Designing an antibody Fv against a beetle lectin-like protein

An arginine on a loop of the target sits where the binder's heavy and light chains meet, and both chains touch it. The target is a beta-galactoside-binding lectin-like protein from Onthophagus taurus, possibly a single domain of it. Every structure and outcome here is a computed view of the interface, not a laboratory measurement.

Target sequence: MTNNSSQFLYTPIWGSKFKVRGIPDKDGTNIGINLIHHVSNQHIFHLNFHYTKNFIIFDTMDINNKWERQERAGDSPVRPGIEFEAEITCNKEEYILTINGTWTHKFKHRHNYLHADRLTIVANIVLLEVVPNVITPEPCSVQVSK

Starting design: VH: EVQLEQSGAELMKPGASVKISCKATGYSLENYATEWIKQRPGHSLEWIGEIDAVLDKTYYNEKVKGKVTFTADASSNTAYMQLSSLTSEDSAVYYCARGYDDNEYWGQGTTLTVSS VL: DIELTQSPATLSVTPGDSVSLSCRASQSVNIMLHWYQQKSHESPRLLIKYASDRLSGIPSRFSGSGSGTDFTLSINSVETEDFGVYFCQQVRKRPFTFGGGTKLDIK

A model of the two together, with the target as the first chain:
């Protein structure tokens, strides 16, 4: 699969998850996965796997589509040509990225996560599975703030 | 252990140029930005800008455009800031800090004195 | 540029007192505000990131709150090691500007 943009409906509730499973193109360099407000194209949550450089970028855009404060996580397990599964959980205070069930990173909300209504994937990737809304059985279904 | 070690104090004449170094230990400059901050005596901190050596991106505070140039050398794991056309207003302590993770790690500072 | 105004400029307190330091932004920075401590002749030390997240190793007597334009750093039961200058920094929009600082002095 070549470098394409894919868009999916996403329902923003706390405790929900989405999953992306795929194979990064051996000739590519990065994969973008975003939660956006589709009317404004504002990036409520942006991540980018720089899989030839072994880091993951986390950022957001303001309402004028300007990038904000970049954060990075090193030691990314995502590699060219190797299948991975990324799961993003929306909690009240933060997104949690989990890769292959073990590697994790947290990212505090900067914008109202209830505005995120589309999941987009911009990448040279073979998409094997996209599950836009996986409901977890426990944490955010109880009225516990943390 | 993460450390940033800056070059030593500089005494310079007006009109000269100076290059301040920031050597990173315990991490690679390929994985983090390097930010530069100025502090004149009795003044607050002033963000000068940042460099990302891998993405080849630099951001400069508009106040220092034309004055300041950032470079980085991945093989020596060292970032550099060059100041040109020095004036007495460039006299300050200059810090480097590790970017992309909230500026937890700072260099010790480099004092620049420009005597006119 | 987003301007940050810190108040008061100086606080004189006795160890054991509790204090609040204010930082006000000229426009919203959401939660994208950091707090630093700087002691004489030292580099700044990051205390609180993103308004309220205390860094590992920072004593629990430090806490941050606020969002938008109004932010507070609180120190419960000030200790002698806490004296110095405190700066806020917004990290929402480049240039990532700092406030003018609040000096915490012994009374």

Binder residues are marked HC (heavy chain) or LC (light chain), and unmarked residues belong to the target. Numbering is sequential along each chain and follows no antibody scheme. The loop arginine is Arg69, which shares the site with positively charged Arg72, Lys53 and Lys108. Each design is made from the best one so far, called the working design.

The first design changes HC glutamate 30 to glutamine, HC valine 54 to glutamine, HC leucine 55 to serine and HC asparagine 103 to glutamate. HC Val54 rests against Lys53 and HC Asn103 hydrogen-bonds to Arg69, while the other two only graze the target. This binder is predicted to fall far short of the starting design and is dropped. It has no reliable bound pose, so contacts cannot show which edit is responsible.

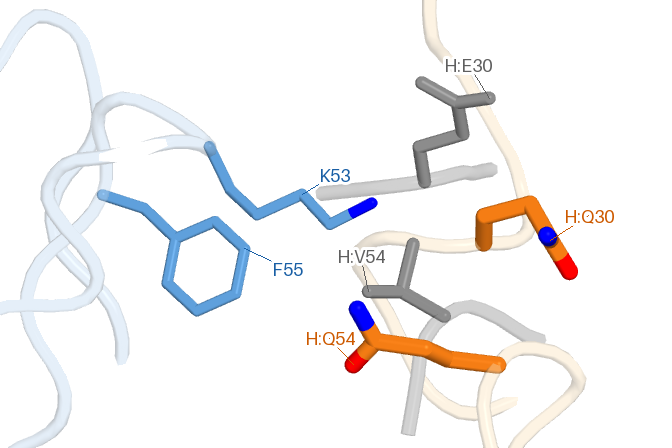
HC glutamate 30 and HC valine 54, each to glutamine, near target Lys53 and Phe55, with old side chains gray, new ones orange and target residues blue. Only one of the repeated predictions is pictured each time, with dashes for its possible hydrogen bonds; the text goes by what most predictions agree on, which may be fewer bonds.

Next come HC tyrosine 100 to glycine, HC asparagine 103 to lysine and LC phenylalanine 96 to leucine. HC Tyr100 lies against Gln70 and Arg72, and the other two contact Arg69. Following these edits, predicted binding is sharply reduced. Glycine removes a packing surface and lysine may repel Arg69, though neither effect is isolated.

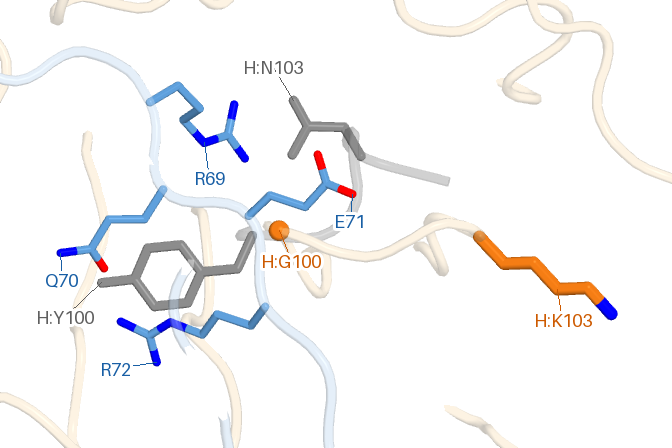
HC tyrosine 100 to glycine and HC asparagine 103 to lysine, beside target Arg69 through Arg72.

A single edit, HC glutamate 35 to tyrosine, replaces a residue that forms a salt bridge with Arg69. The prediction is that it strongly disfavors complex formation. No dependable pose emerges, probably because a bulky neutral ring cannot replace the carboxylate that balances the arginine.

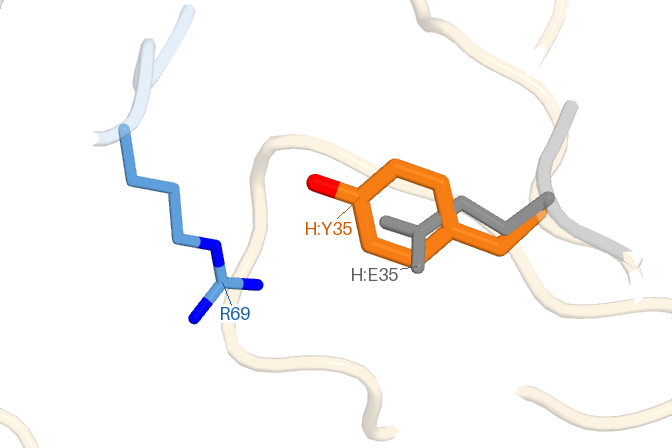
HC glutamate 35 to tyrosine, beside target Arg69.

Another design combines HC asparagine 31 to phenylalanine, HC tyrosine 100 to glutamate, HC aspartate 102 to glutamate and LC tyrosine 50 to lysine. HC Tyr100 covers Gln70 and Arg72, LC Tyr50 hydrogen-bonds to Glu71, and the others make little contact. The binder is expected to show a large loss in affinity. Exchanging both interface tyrosines for flexible, charged side chains may cost too much packing.

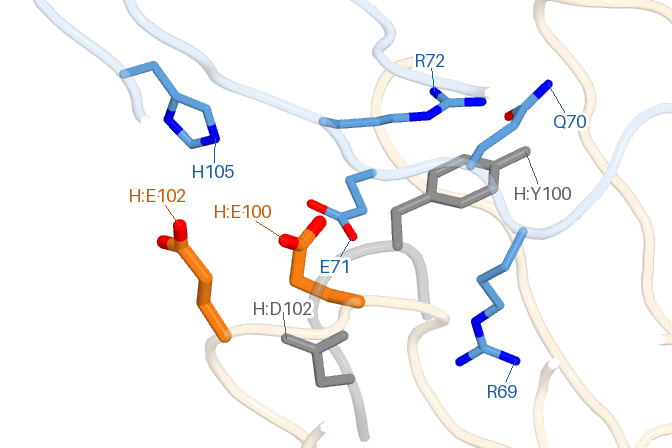
HC tyrosine 100 and HC aspartate 102, each to glutamate, with target Arg69 through Arg72 and His105.

HC glutamate 35 to tyrosine returns with HC leucine 55 to lysine, LC methionine 32 to leucine and LC aspartate 53 to serine. HC Glu35 pairs with Arg69, HC Leu55 brushes His50 and Ile57, LC Met32 leans on Arg69 and Arg110, and LC Asp53 pairs with Lys108. The computed verdict is strongly destabilizing for binding. Losing HC Glu35 was enough to do this alone, so little can be inferred about its companions.

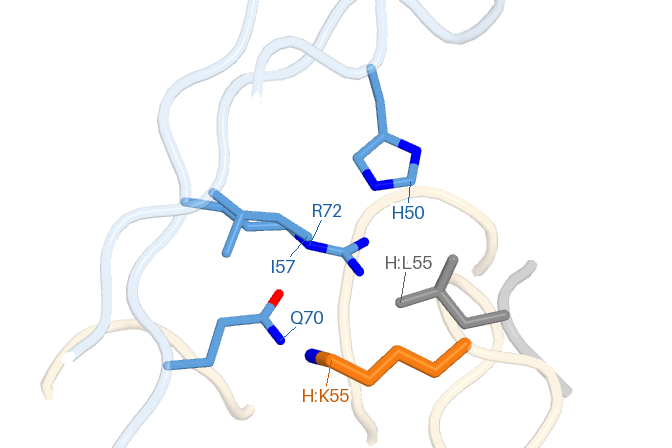
HC leucine 55 to lysine, laid onto the earlier pose near target His50, Ile57, Gln70 and Arg72.

HC aspartate 52 to glutamine alters the salt-bridge partner of Arg72. In modelled binding, this design greatly underperforms the working design. It cannot be placed with confidence, which suggests that a longer, neutral amide is a poor substitute for the short acid.

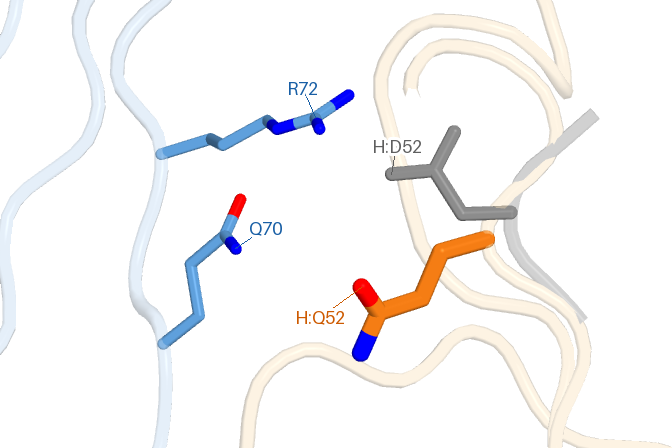
HC aspartate 52 to glutamine, laid onto the earlier pose beside target Gln70 and Arg72.

HC valine 54 to tyrosine changes a residue in the second heavy-chain binding loop that rests against Lys53. Following this edit, predicted binding is enhanced, and this becomes the working design. The tyrosine hydrogen-bonds to His50 and lies against His50, Lys53 and Phe55 of the target. Nearby, HC Glu30 gains a salt bridge to Lys53 and HC Asn31 settles against target Phe55. The ring probably reaches a partly aromatic patch that valine is too short to cover, with its hydroxyl adding a polar anchor.

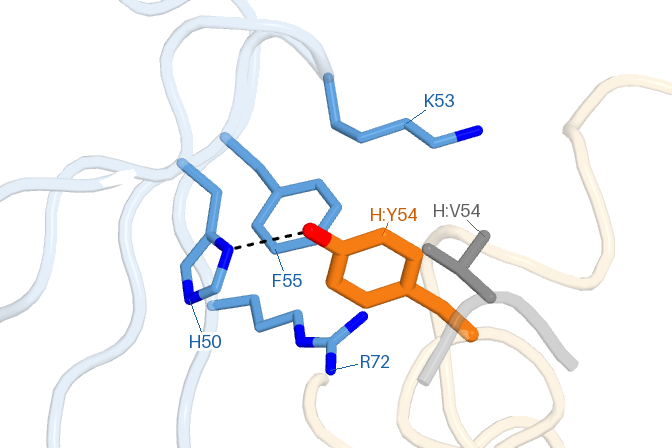
HC valine 54 to tyrosine, with target His50, Lys53, Phe55 and Arg72.

On that background come HC tyrosine 32 to arginine, HC glutamate 35 to serine, HC aspartate 102 to asparagine and LC aspartate 53 to tyrosine. HC Tyr32 grazes Arg72, HC Asp102 sits near the like-charged Glu71, and the other two acids pair with Arg69 and Lys108. Together the edits are predicted to weigh heavily against complex formation. Any relief of repulsion at Glu71 is probably outweighed by the lost salt bridges.

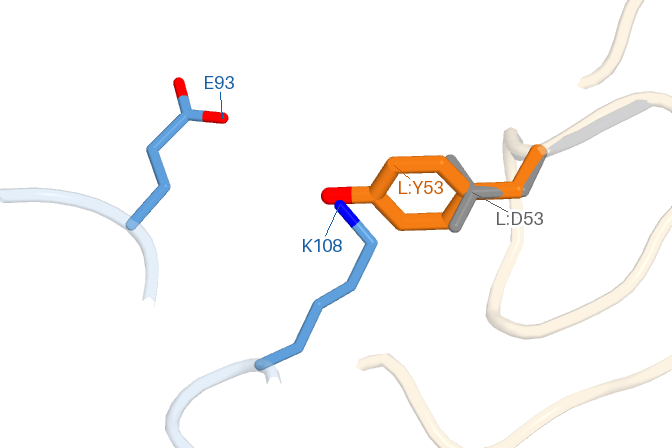
LC aspartate 53 to tyrosine, laid onto the earlier pose near target Glu93 and Lys108.

HC tyrosine 32 to leucine, made alone, replaces the ring that lightly touches Arg72. After this edit, the binder is expected to lose much of its affinity. So faint a contact does not explain the result, though the ring may help shape its own loop.

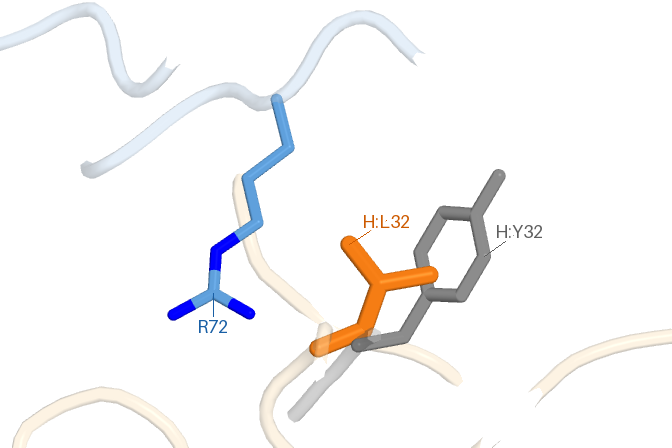
HC tyrosine 32 to leucine, laid onto the earlier pose beside target Arg72.

The next design has HC tyrosine 100 to tryptophan, LC methionine 32 to leucine and LC arginine 92 to glutamine. In the working design, HC Tyr100 contacts Gln70 and Arg72, LC Met32 contacts Arg110, and LC Arg92 just reaches Glu68. The prediction judges the combination severely destabilizing for binding. Tryptophan might crowd the target loop, but without a trustworthy pose the cause stays open.

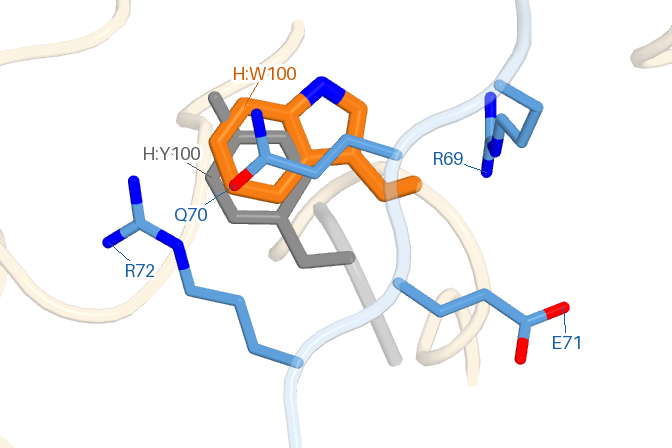
HC tyrosine 100 to tryptophan, laid onto the earlier pose along target Arg69 through Arg72.

LC aspartate 53 to threonine changes only the partner of Lys108. This binder is predicted to bind far less well than the working design. Threonine cannot form a salt bridge, so the charge pair appears to matter, in keeping with the designs that carried serine or tyrosine here.

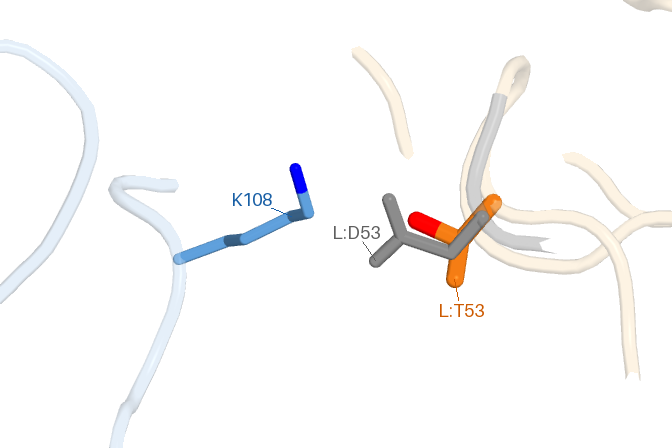
LC aspartate 53 to threonine, beside target Lys108.

LC phenylalanine 96 to tyrosine adds a hydroxyl to a ring lying against Arg69. Following this edit, computed binding is reduced, and the working design stands. The ring still meets Arg69 and HC Tyr100 gains contact with Glu71, but hydrogen bonds from HC Glu30 to Arg72 and from LC Arg94 to the Glu68 backbone disappear. The hydroxyl seems to shift the interface without finding a partner.

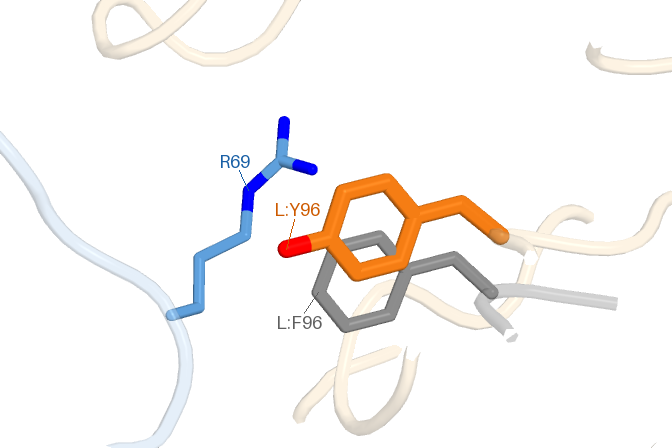
LC phenylalanine 96 to tyrosine, beside target Arg69.

Another design combines HC asparagine 31 to glutamine, HC leucine 55 to phenylalanine, HC tyrosine 100 to asparagine and LC methionine 32 to phenylalanine. HC Asn31 contacts target Phe55 and Arg72, HC Leu55 skims Ile57, HC Tyr100 covers Gln70 and Arg72, and LC Met32 meets Arg110. The set is predicted to favor complex formation, and all four edits join the working design.

HC Gln31 now hydrogen-bonds to the Lys53 backbone, HC Phe55 sits against His50 and Ile57, and LC Phe32 spans Glu68, Arg69 and Arg110. HC Asn100 keeps contact with Arg72, while HC Tyr32 closes onto Arg72 and Ala73 and bonds to the Gly74 backbone. Broader packing plausibly outweighs the hydrogen bonds that are lost, including that from HC Asn103 to Arg69, but no single edit can take the credit.

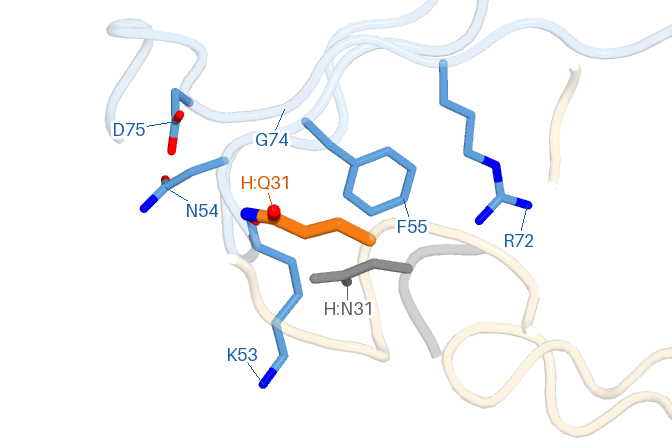
HC asparagine 31 to glutamine, with target Lys53, Phe55, Arg72 and Gly74.

Then come HC aspartate 52 to arginine, LC asparagine 30 to lysine, LC valine 91 to isoleucine and LC phenylalanine 96 to isoleucine. HC Asp52 pairs with Arg72, LC Asn30 grazes Glu68, Arg110 and His111, and the other two flank Arg69. A steep drop in affinity is expected. One likely contributor is the positive charge facing Arg72 where an acid used to be.

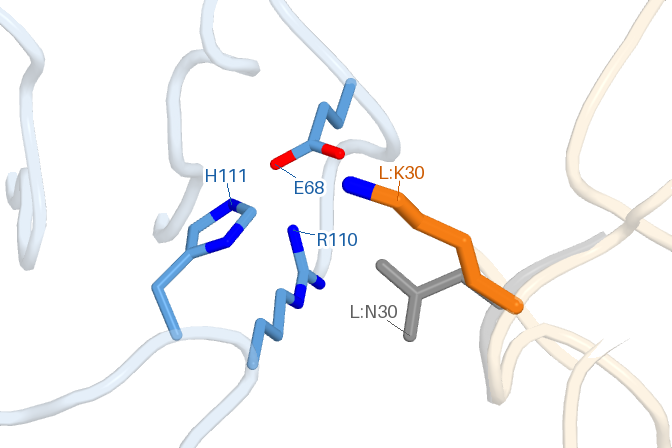
LC asparagine 30 to lysine, laid onto the earlier pose near target Glu68, Arg110 and His111.

The following design changes HC tyrosine 54 and HC phenylalanine 55 to tryptophan, LC phenylalanine 32 to aspartate and LC tyrosine 50 to phenylalanine. The HC rings cover the His50 patch, LC Phe32 lies across Glu68, Arg69 and Arg110, and LC Tyr50 hydrogen-bonds to Glu71 and Arg110. The modelled verdict is highly destabilizing for binding. Adjacent tryptophans may be too large, aspartate may repel Glu68, and LC Tyr50 loses its hydroxyl, but these effects cannot be separated.

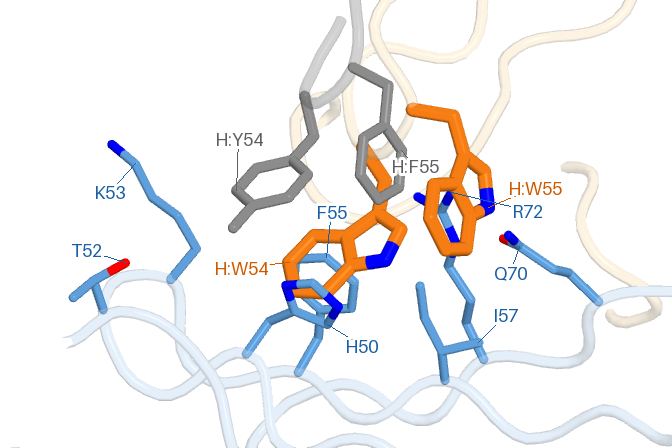
HC tyrosine 54 and HC phenylalanine 55, each to tryptophan, laid onto the earlier pose near target His50, Lys53, Phe55 and Ile57.

HC tyrosine 32 to leucine reappears with HC aspartate 52 to glutamate, HC phenylalanine 55 to aspartate and LC valine 91 to aspartate. In order, the old residues contact Arg72 through Gly74, Arg72, His50 and Ile57, and Arg69. This binder trails the working design by a wide margin in predicted binding. Extra acids apparently do not make up for lost packing, although the leucine edit may account for the result by itself.

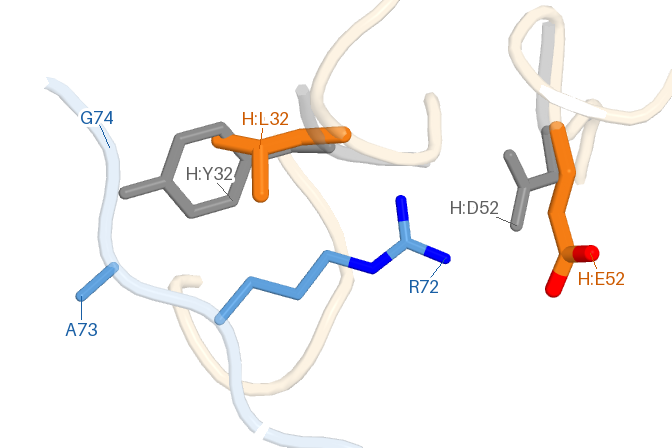
HC tyrosine 32 to leucine and HC aspartate 52 to glutamate, laid onto the earlier pose beside target Arg72, Ala73 and Gly74.

Another design joins HC alanine 33 to proline and HC threonine 34 to isoleucine with LC phenylalanine 96 to tyrosine. HC Ala33 brushes Arg72, HC Thr34 makes no lasting target contact, and LC Phe96 lies against Arg69. Following these edits, predicted binding is enhanced, and all three are kept. HC Pro33 presses against Arg72, HC Ile34 stays off the target, and LC Tyr96 hydrogen-bonds to Arg69, while LC Ile31 loses contact with Arg110 and LC Tyr50 loses its bond to Glu71. The same tyrosine edit was unfavorable alone, so its value probably depends on its surroundings, whether these companion edits or those adopted in between.

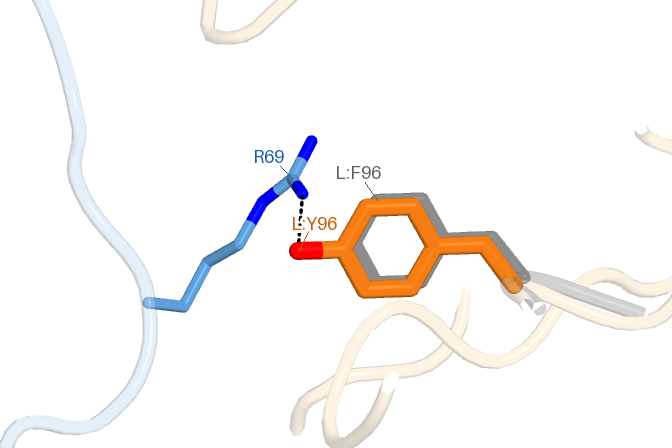
LC phenylalanine 96 to tyrosine, next to target Arg69.

This design is the best overall, with a confidently modelled interface and far better predicted binding than the start. It carries HC Gln31, HC Pro33, HC Ile34, HC Tyr54, HC Phe55, HC Asn100, LC Phe32 and LC Tyr96.

Final design: VH: EVQLEQSGAELMKPGASVKISCKATGYSLEQYPIEWIKQRPGHSLEWIGEIDAYFDKTYYNEKVKGKVTFTADASSNTAYMQLSSLTSEDSAVYYCARGNDDNEYWGQGTTLTVSS VL: DIELTQSPATLSVTPGDSVSLSCRASQSVNIFLHWYQQKSHESPRLLIKYASDRLSGIPSRFSGSGSGTDFTLSINSVETEDFGVYFCQQVRKRPYTFGGGTKLDIK

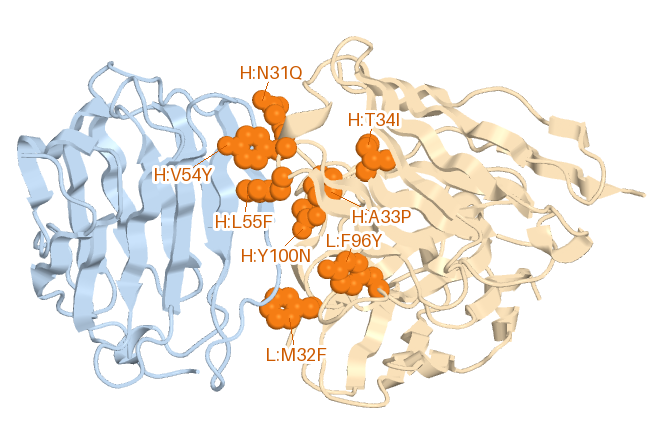
The whole final complex, with the target pale blue, the binder pale orange and side chains that differ from the start as orange spheres.

Against this target, the predictions favor well-placed acids: HC Glu35 for Arg69, HC Asp52 for Arg72 and LC Asp53 for Lys108. They also favor close packing around the arginines. LC Phe32, LC Tyr50 and LC Val91 surround Arg69, with LC Tyr96 adding a hydrogen bond, while HC Tyr32, HC Pro33 and HC Asn100 line Arg72. The target patch of His50, Lys53, Phe55 and Ile57 suits aromatic rings, most clearly HC Tyr54, with HC Phe55 supported only as part of a group.

The predictions argue against neutralizing or reversing any of those acids, and against replacing HC Tyr32 with leucine, even when its contact looks slight. Tryptophans at the interface and acids in place of packing residues also fare poorly, though they appear only in combined edits. The favored binder keeps its salt bridges and builds snug, largely aromatic packing around them.